# Nanobody substitutions against a PadR domain protein

The target is the transcription regulator PadR C-terminal domain-containing protein from Halomonas.

Target sequence: MFAKFFAWERWPEQARREELTAFREQLKERLTTYAAIEREWFSDPQALTPAQRAPWHTLRLGQRLTETWVEWVEEVMEED

Starting nanobody, numbered sequentially along the chain: QVQLVESGGGLVQAGGSLRLSCAASGSSVKLNQMGWYRQAPGKQRDFLAVIYSVGATNYADSVKGRFTISRDNAKNTAYLQMNSLKVEDTAVYYCAARTLRSGGWAYWGQGTQVTVSS

Folding the sequences together gives this model.
């Protein structure tokens, strides 16, 4: 995505919107997967064992980054 | 400080429907995820559904296809549409919410009773 974005002004507007829409949907599917992983392996995040803490923080980082990417995509799409 | 208030619970016959609401008040903090849990007497609190502020969702297998979570970000409100209710859905239903920075579900409602009669 970043490399394509540096040449963004050379793309037709409709193609840019289609690329961003596809990326947003991929990111949303990733969030759905992260929620399923958290539910299955970290069902009570307030009572994590010591062995679960680092993996759980890694999962939460992925959730935070992915949510931020969705928000970024939506901001770019609104700037037309 | 965020306060979560559930509403819409009550008594319903098996096969019926209810719609729960969870209004968040007193918050300028973005609630990145909102979710629903339930607890039947003598059982642990069970996950039902979660929705991200960006609209992605996940459901427990036991409620897929019958329950739908949604949210209105402008109102800081989450909803749980419950269809095809069964007697085993009888429980206290809790709303929960979290931010990007919280370590877990930072905010919980007081719960609303749902009773499904045969």
């Amino acid at each position: 995505m970043f490399a394509k974005f540096f040449a963004w002004e050379r793309w037709p507007e409709q193609a840019r919107r289609e690329e961003l829409t596809a990326f947003r949907e991929q990111l949303k599917e990733r969030l759905t997967t992260y929620a399923a992983i958290e539910r299955e392996w970290f069902s009570d995040p307030q009572a994590l064992t010591p062995a679960q803490r680092a993996p759980w923080h890694t999962l939460r980082l992925g959730q935070r980054l992915t949510e931020t990417w969705v928000e970024w995509v939506e901001e770019v799409m609104e700037e037309d | 400080q965020v306060q979560l208030v559930e509403s819409g619970g009550g008594l319903v016959q098996a096969g019926g429907s209810l719609r729960l609401s969870c209004a968040a008040s007193g918050s300028s903090v973005k609630l990145n995820q909102m979710g629903w849990y339930r607890q039947a007497p003598g059982k642990q609190r069970d996950f039902l559904a979660v929705i991200y502020s960006v609209g992605a969702t996940n459901y427990a297998d036991s409620v897929k296809g019958r329950f739908t979570i949604s949210r209105d970000n402008a109102k800081n409100t989450a909803y749980l549409q419950m269809n095809s209710l069964k007697v085993e859905d009888t429980a206290v239903y809790y709303c929960a919410a979290r931010t990007l920075r919280s370590g877990g579900w930072a905010y919980w409602g007081q719960g609303t009773q749902v009773t499904v009669s045969s």

All structures and outcomes here are a model's predictions, plausible but untested by experiment.

## Ser53 to Ala, Leu100 to Gln

Would Ser53 to Ala in CDR2, with Leu100 to Gln in CDR3, improve predicted binding over the starting design? Yes, an improvement, so this variant becomes the baseline, the best design so far.

Binder position 53 only grazes the target, at Glu71 before and Glu67 after. Like leucine, Gln100 rests against target Arg64 and hydrogen-bonds through its backbone to Arg60, though the backbone bond to Arg64 drops out. A polar side chain may suit this charged patch, but neither substitution can be credited alone.

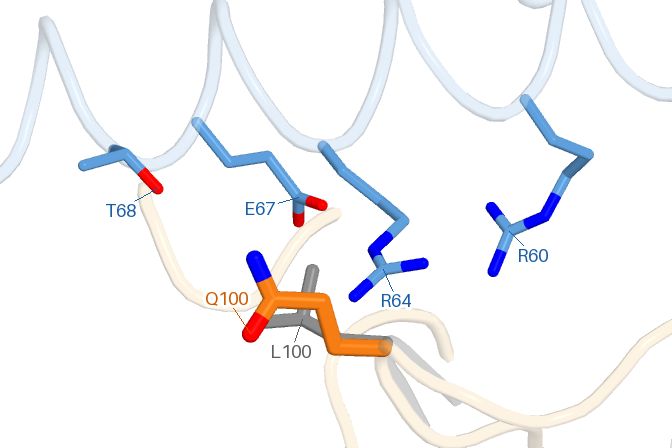
Leu100 to Gln near Arg60, Arg64 and Glu67, with the old side chain gray, the new one orange and target residues blue. In every panel, a dashed line is a polar contact in that particular model; the description keeps to bonds found in a majority of the models.

## Arg98 to Leu

Does Arg98 to Leu, in CDR3, make predicted binding stronger or weaker? Much weaker, and the baseline stays.

Arg98 forms a salt bridge with target Glu38 and lies against Arg60 despite their like charges. With leucine, the model cannot place the nanobody reliably. The salt bridge seems to be worth more than any repulsion costs.

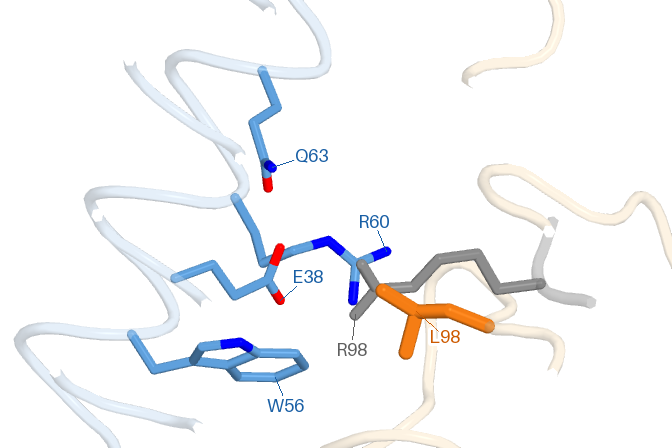
Arg98 to Leu beside target Glu38, Trp56 and Arg60.

## Tyr52 to Gln, Arg98 to Asn

With Tyr52 to Gln in CDR2 and Arg98 to Asn, does the nanobody gain or lose predicted affinity? It loses a great deal, and both are dropped.

Tyr52 nestles against target Leu31, Ala35 and Glu67, hydrogen-bonding to Gln63 and the Leu31 backbone. Glutamine lacks its ring, and asparagine lacks arginine's charge. Either loss could explain why no dependable complex emerges.

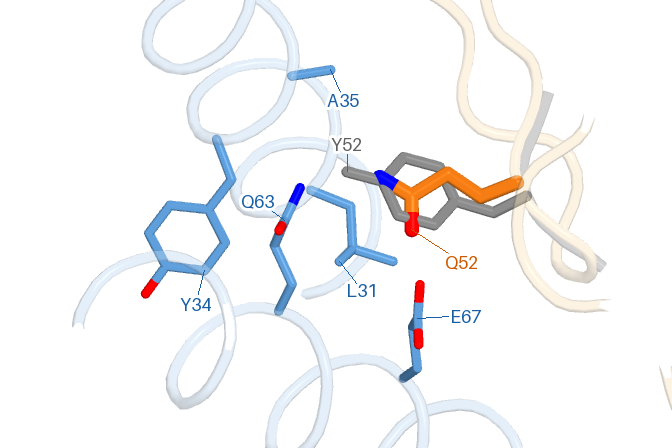
Tyr52 to Gln among target Leu31, Ala35, Gln63 and Glu67.

## Thr57 to Ser, Thr99 to Tyr

For modelled binding, is Thr57 to Ser in CDR2, with Thr99 to Tyr in CDR3, an upgrade or a downgrade? Neither; it is a sideways move, and the baseline stands.

Ser57 keeps the backbone hydrogen bond to target Thr32, which needs no particular side chain. Tyr99 loses threonine's backbone bond to target Arg60, and binder Arg98 no longer leans on that residue. Meanwhile, Tyr52 gains a bond to the target's Ala35 backbone, perhaps offsetting the losses.

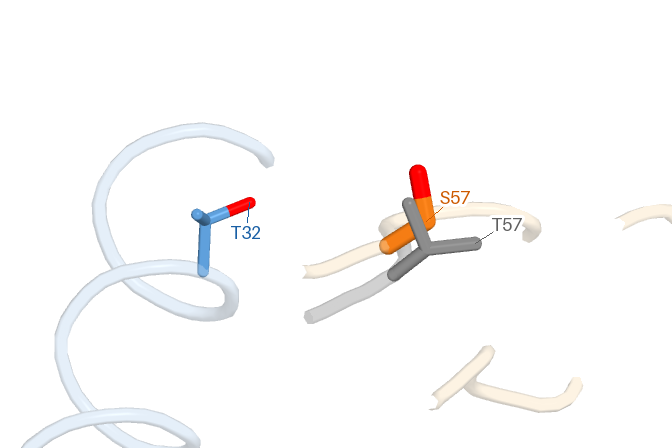
Thr57 to Ser next to target Thr32.

## Tyr52 to Val, Gln100 to Tyr

Would trading the baseline for Tyr52 to Val and Gln100 to Tyr improve the predicted interaction? No, it is a major setback, and we keep the baseline.

The docking becomes uncertain. Valine is short and cannot make Tyr52's side-chain hydrogen bonds, while a ring at 100 might crowd target Arg64. Their effects cannot be separated.

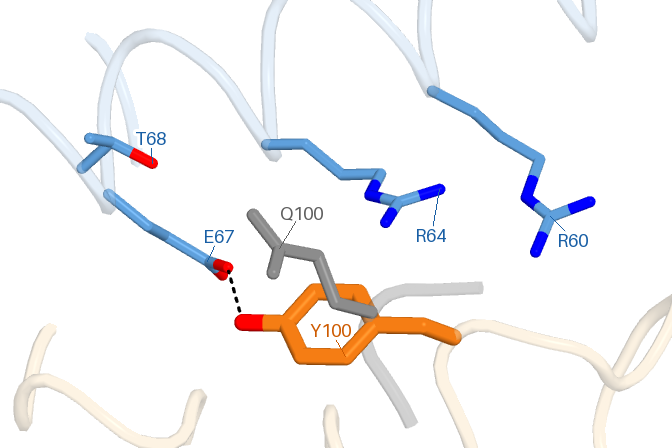
Gln100 to Tyr near target Arg60, Arg64 and Glu67.

## Thr57 to Ser, Arg98 to Tyr

Which word fits the expected binding after Thr57 to Ser and Arg98 to Tyr, stronger or weaker? Weaker by far, so neither is kept.

The model settles on no clear arrangement. Since Ser57 was tolerated in an earlier pairing, suspicion falls on Tyr98, which cannot form a salt bridge with target Glu38.

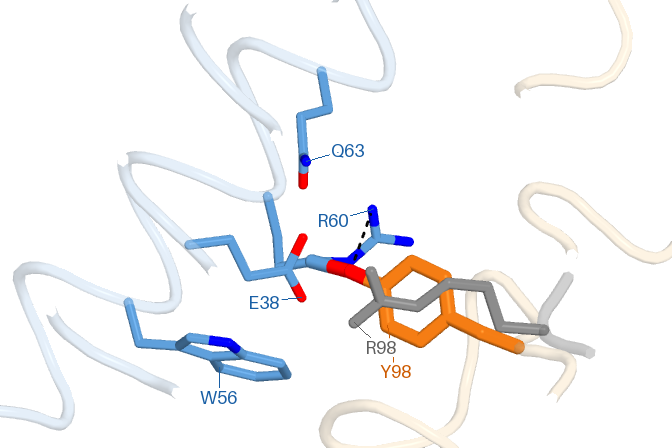
Arg98 to Tyr beside target Glu38, Trp56 and Arg60.

## Tyr52 to Asp

Does Tyr52 to Asp alone gain or lose computed affinity? It loses heavily, leaving the baseline in place.

No reliable placement survives, and here the change at 52 is solely responsible. Aspartate probably fails twice over: it removes the ring that covers target Leu31 and Ala35, and brings negative charge near Glu67.

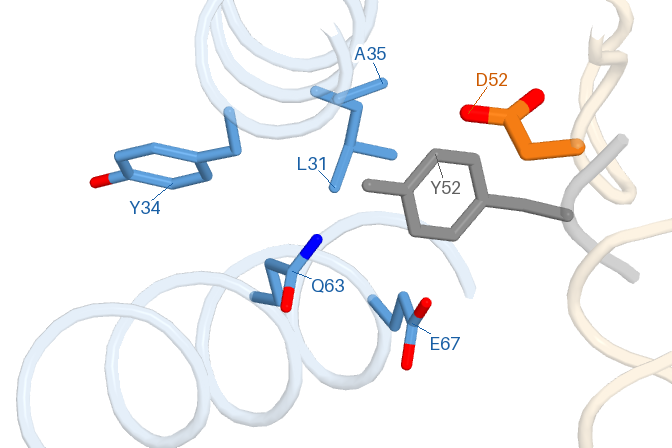
Tyr52 to Asp among target Leu31, Ala35, Gln63 and Glu67.

## Val54 to Leu, Trp105 to Phe

Is Val54 to Leu in CDR2, with Trp105 to Phe in CDR3, a predicted upgrade or downgrade? A steep downgrade, and it is set aside.

Val54 sits against target Val70 and Glu71, and Trp105 makes a backbone hydrogen bond to target Gln46. Both substitutions look conservative, yet the variant has no trustworthy binding position. The old contacts do not reveal which is at fault.

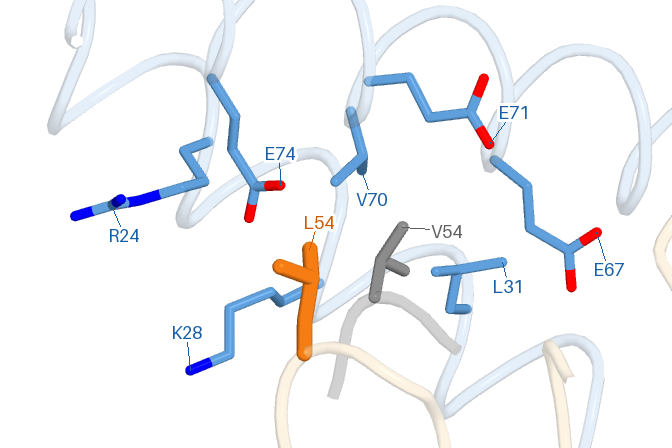
Val54 to Leu near target Val70 and Glu71.

## Tyr52 to Ile, Thr99 to Ile

Would Tyr52 to Ile and Thr99 to Ile give us a better predicted binder? No, a far worse one, so the baseline holds.

The model cannot dock it convincingly. Isoleucine offers hydrophobic surface without tyrosine's reach or hydroxyl. Thr99 bonds to target Arg60 through its backbone and has been replaced before without net harm, making position 52 the likelier cause.

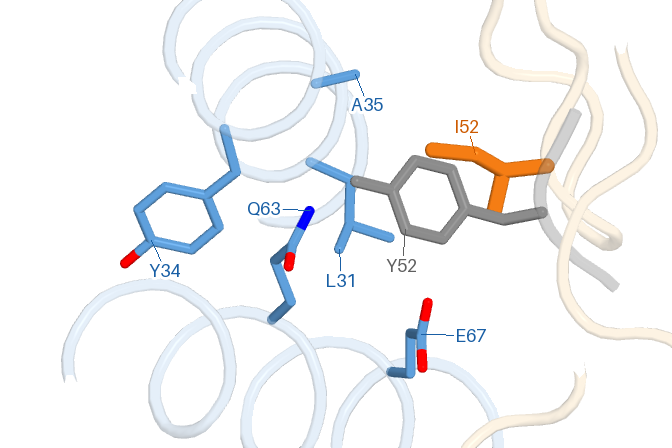
Tyr52 to Ile among target Leu31, Ala35, Gln63 and Glu67.

## Ser102 to Asp, Gly103 to Pro

Is modelled binding stronger or weaker with Ser102 to Asp and Gly103 to Pro, both in CDR3? Stronger, and this variant is the new baseline.

The old residues only brush the target. Now Asp102 hydrogen-bonds through its backbone to target Arg60, and Pro103 lies against Trp56. Binder Asn58 also meets target Thr32, while Arg98's packing and Thr99's backbone bond with Arg60 are lost. Proline may stiffen the loop and suit the flat indole ring, and aspartate may suit the nearby positive charge, but their contributions are not separated.

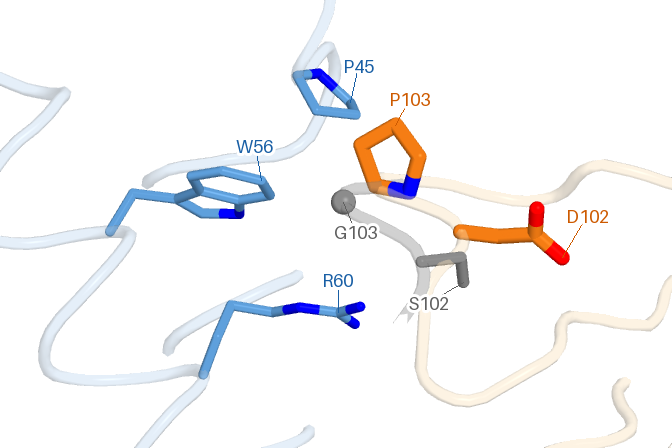
Ser102 to Asp and Gly103 to Pro near target Pro45, Trp56 and Arg60.

## Tyr52 to Ile, Gln100 to Leu

Against this baseline, do Tyr52 to Ile and Gln100 to Leu gain or lose predicted affinity? They lose it sharply and are discarded.

In the baseline, Gln100 touches target Arg64 and makes backbone bonds to it and Arg60. The variant's placement is unresolved. Leucine made those same contacts in the starting design, which points toward the loss of Tyr52.

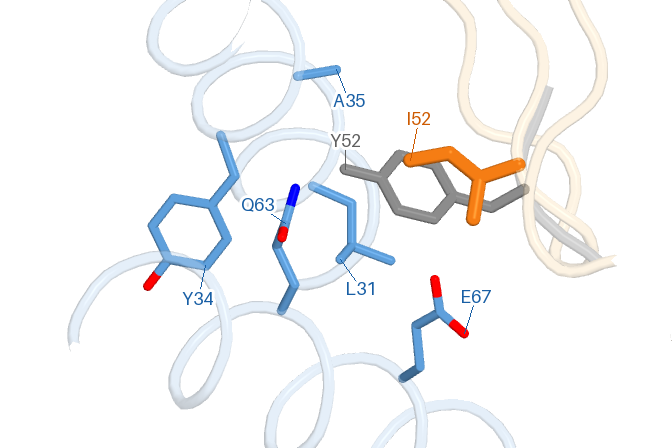
Tyr52 to Ile beside target Leu31, Ala35, Gln63 and Glu67.

## Ala56 to Val

For computed binding, is Ala56 to Val, in CDR2, an upgrade or a downgrade? A large downgrade, so alanine stays.

Valine keeps alanine's contacts with target Lys28 and Leu31 and adds Thr32, while binder Val54 reaches target Glu67. But Tyr52 loses target Ala35, and both Thr57's backbone bond and Asn58's packing with Thr32 disappear. The extra bulk seems to wedge the neighboring residues away from the helix.

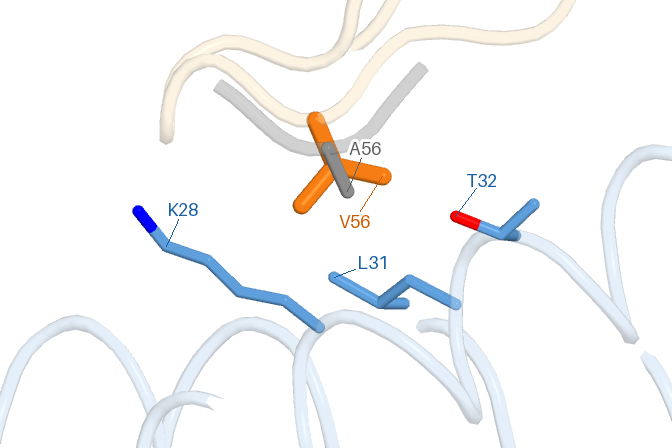
Ala56 to Val against target Lys28, Leu31 and Thr32.

## Tyr52 to Met, Arg101 to Tyr

Would adopting Tyr52 to Met, with Arg101 to Tyr in CDR3, improve predicted binding? No, it is a severe setback, and the baseline remains.

Of tyrosine's partners, Met52 retains only target Leu31, with no hydrogen bond. Binder Val54 also loses target Glu71, and Asn58 loses Ala35. Position 101 merely skims target Arg60 and Arg64 either way, so the damage probably centers on CDR2.

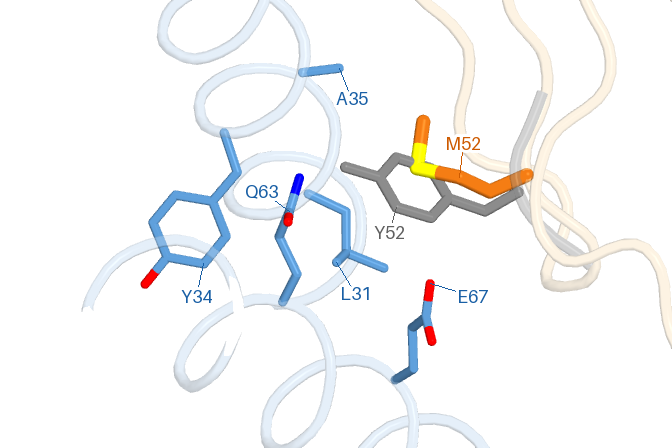
Tyr52 to Met among target Leu31, Ala35, Gln63 and Glu67.

## Val54 to Asn, Gln100 to Trp

Should we expect stronger or weaker binding from Val54 to Asn and Gln100 to Trp? Much weaker, and neither goes forward.

The model finds no convincing fit. Asparagine puts a polar group against hydrophobic target Val70, and tryptophan may be too bulky beside Arg64. Either could be responsible.

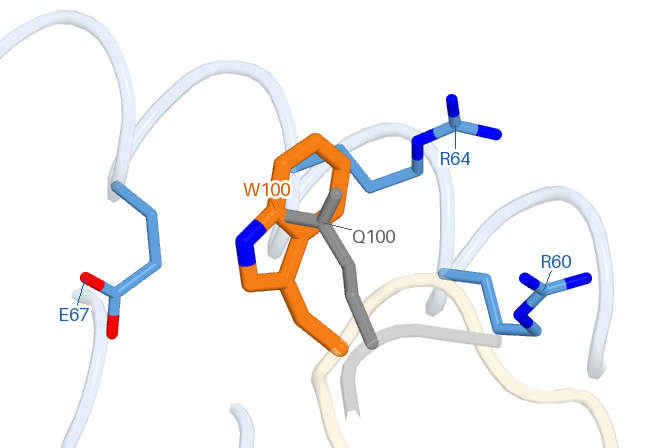
Gln100 to Trp near target Arg60, Arg64 and Glu67.

## Tyr59 to Phe, Asp102 to Asn

Does Tyr59 to Phe in CDR2, with Asp102 to Asn, gain or lose predicted affinity? Neither; it is about conserved, and the baseline is retained.

Either ring at 59 has only glancing contact with target Arg39. Asn102 preserves the backbone bond to target Arg60, and Gln100 gains a hydrogen bond to Glu67. Negative charge at 102 therefore looks dispensable.

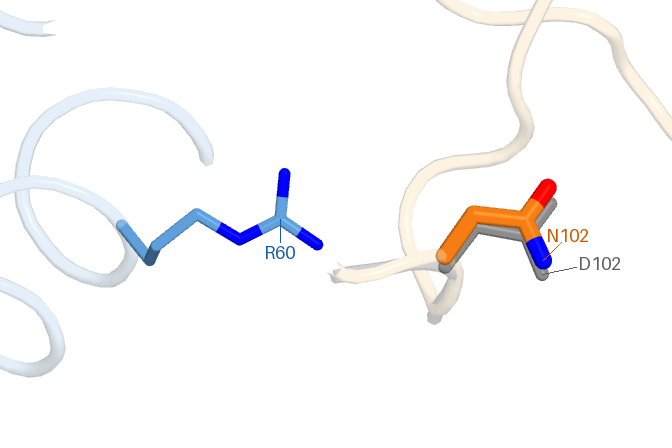
Asp102 to Asn beside target Arg60.

## Arg98 to Ser

Is Arg98 to Ser an upgrade or a downgrade for modelled binding? A major downgrade, so arginine remains.

Serine is too short and has no charge to pair with target Glu38, and the docking becomes unreliable. Small, polar, aliphatic and aromatic replacements have now fared alike, suggesting that the salt bridge is what counts.

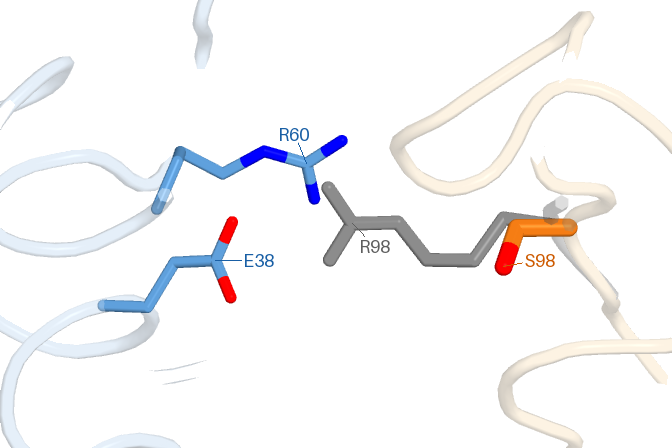
Arg98 to Ser near target Glu38 and Arg60, with the variant laid onto the earlier design's pose.

## Asn32 to Tyr, Tyr52 to Phe

Would Asn32 to Tyr in CDR1, with Tyr52 to Phe, improve on the baseline's predicted binding? No, it falls far short and is dropped.

Binder Asn32 hardly meets target Glu67, but a large ring there might intrude. Phe52 lacks tyrosine's hydrogen-bonding hydroxyl. With no credible complex to inspect, we cannot divide the blame.

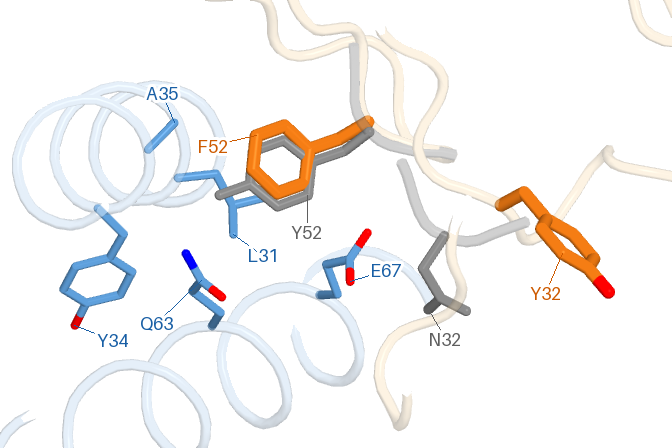
Asn32 to Tyr and Tyr52 to Phe near target Leu31, Ala35, Gln63 and Glu67.

## Tyr52 to Phe, Asn58 to Ile

Is predicted binding stronger or weaker with Tyr52 to Phe and Asn58 to Ile, both in CDR2? Far weaker, and the baseline is unchanged.

Phe52 still covers target Leu31, Ala35 and Glu67, but the hydrogen bonds to Gln63 and the Leu31 backbone vanish. Ile58 still touches target Thr32 and Ala35, but loses asparagine's bonds to Arg39 and the Thr32 backbone. A new bond from Gln100 to target Glu67 does not compensate. Preserved packing seems insufficient, though both positions may contribute to the loss.

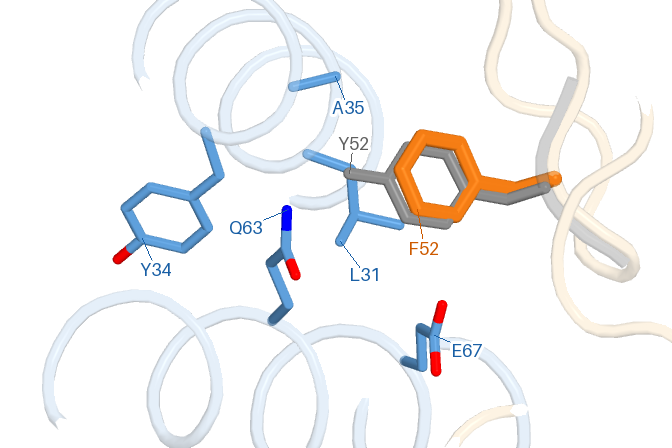
Tyr52 to Phe among target Leu31, Ala35, Gln63 and Glu67.

## Asn58 to Tyr

Does Asn58 to Tyr gain or lose predicted affinity? It gains, and becomes the baseline.

Tyr58 also gives up asparagine's hydrogen bonds, but its ring spreads across target Thr32, Ala35, Ala36 and Arg39. Binder framework residue Tyr37 now bonds to Arg39, and Tyr52 to the Ala35 backbone, although Arg98 comes near Arg39's like charge. The small alanines probably leave room for a broad ring that covers more surface than asparagine or isoleucine.

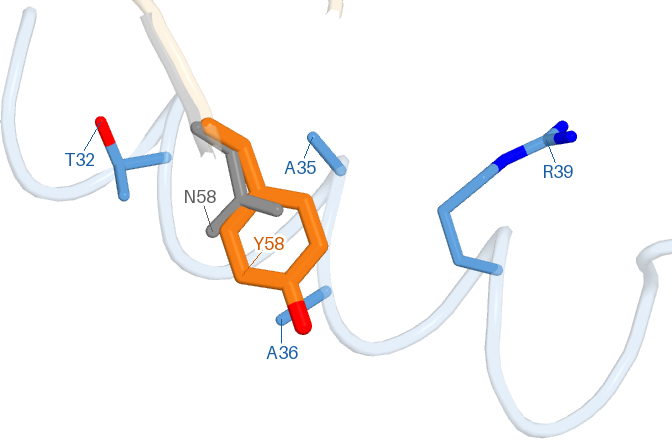
Asn58 to Tyr across target Thr32, Ala35, Ala36 and Arg39.

## What the target wants from a binder

The best design carries Ser53 to Ala, Asn58 to Tyr, Leu100 to Gln, Ser102 to Asp and Gly103 to Pro. It is predicted to bind far better than the start, with a confidently modelled interface.

Final sequence: QVQLVESGGGLVQAGGSLRLSCAASGSSVKLNQMGWYRQAPGKQRDFLAVIYAVGATYYADSVKGRFTISRDNAKNTAYLQMNSLKVEDTAVYYCAARTQRDPGWAYWGQGTQVTVSS

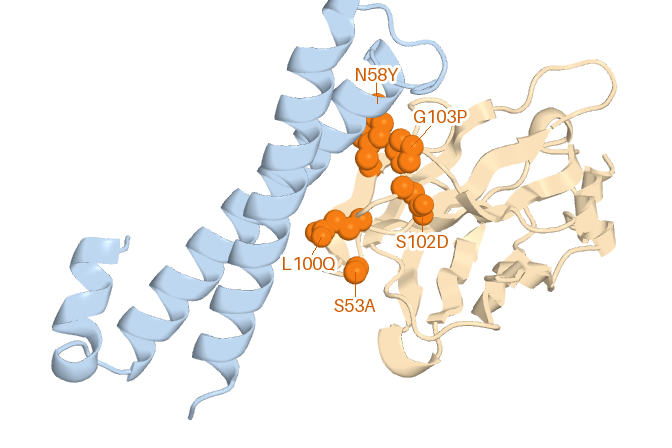
The final complex, with the target pale blue, the binder pale orange and side chains that differ from the start as orange spheres.

The predictions favor two binder anchors: Tyr52, with a ring for target Leu31 and Ala35 and a hydroxyl for hydrogen bonding, and Arg98, with a long, positive side chain for target Glu38. Every variant replacing either fares much worse.

In CDR2, they favor a small residue at 56 and a broad aromatic at 58. In CDR3, they favor Pro103 against target Trp56 and backbone bonds from positions 100 and 102 to Arg60, with glutamine at 100 and either aspartate or asparagine at 102. Binder Lys30's salt bridge to target Glu71, and framework Tyr37 and Phe47 at target Arg39, support the interface but were never varied.

The predictions argue against added bulk at 56 and, less certainly because those substitutions came in pairs, against replacing Val54 or putting large rings at 100.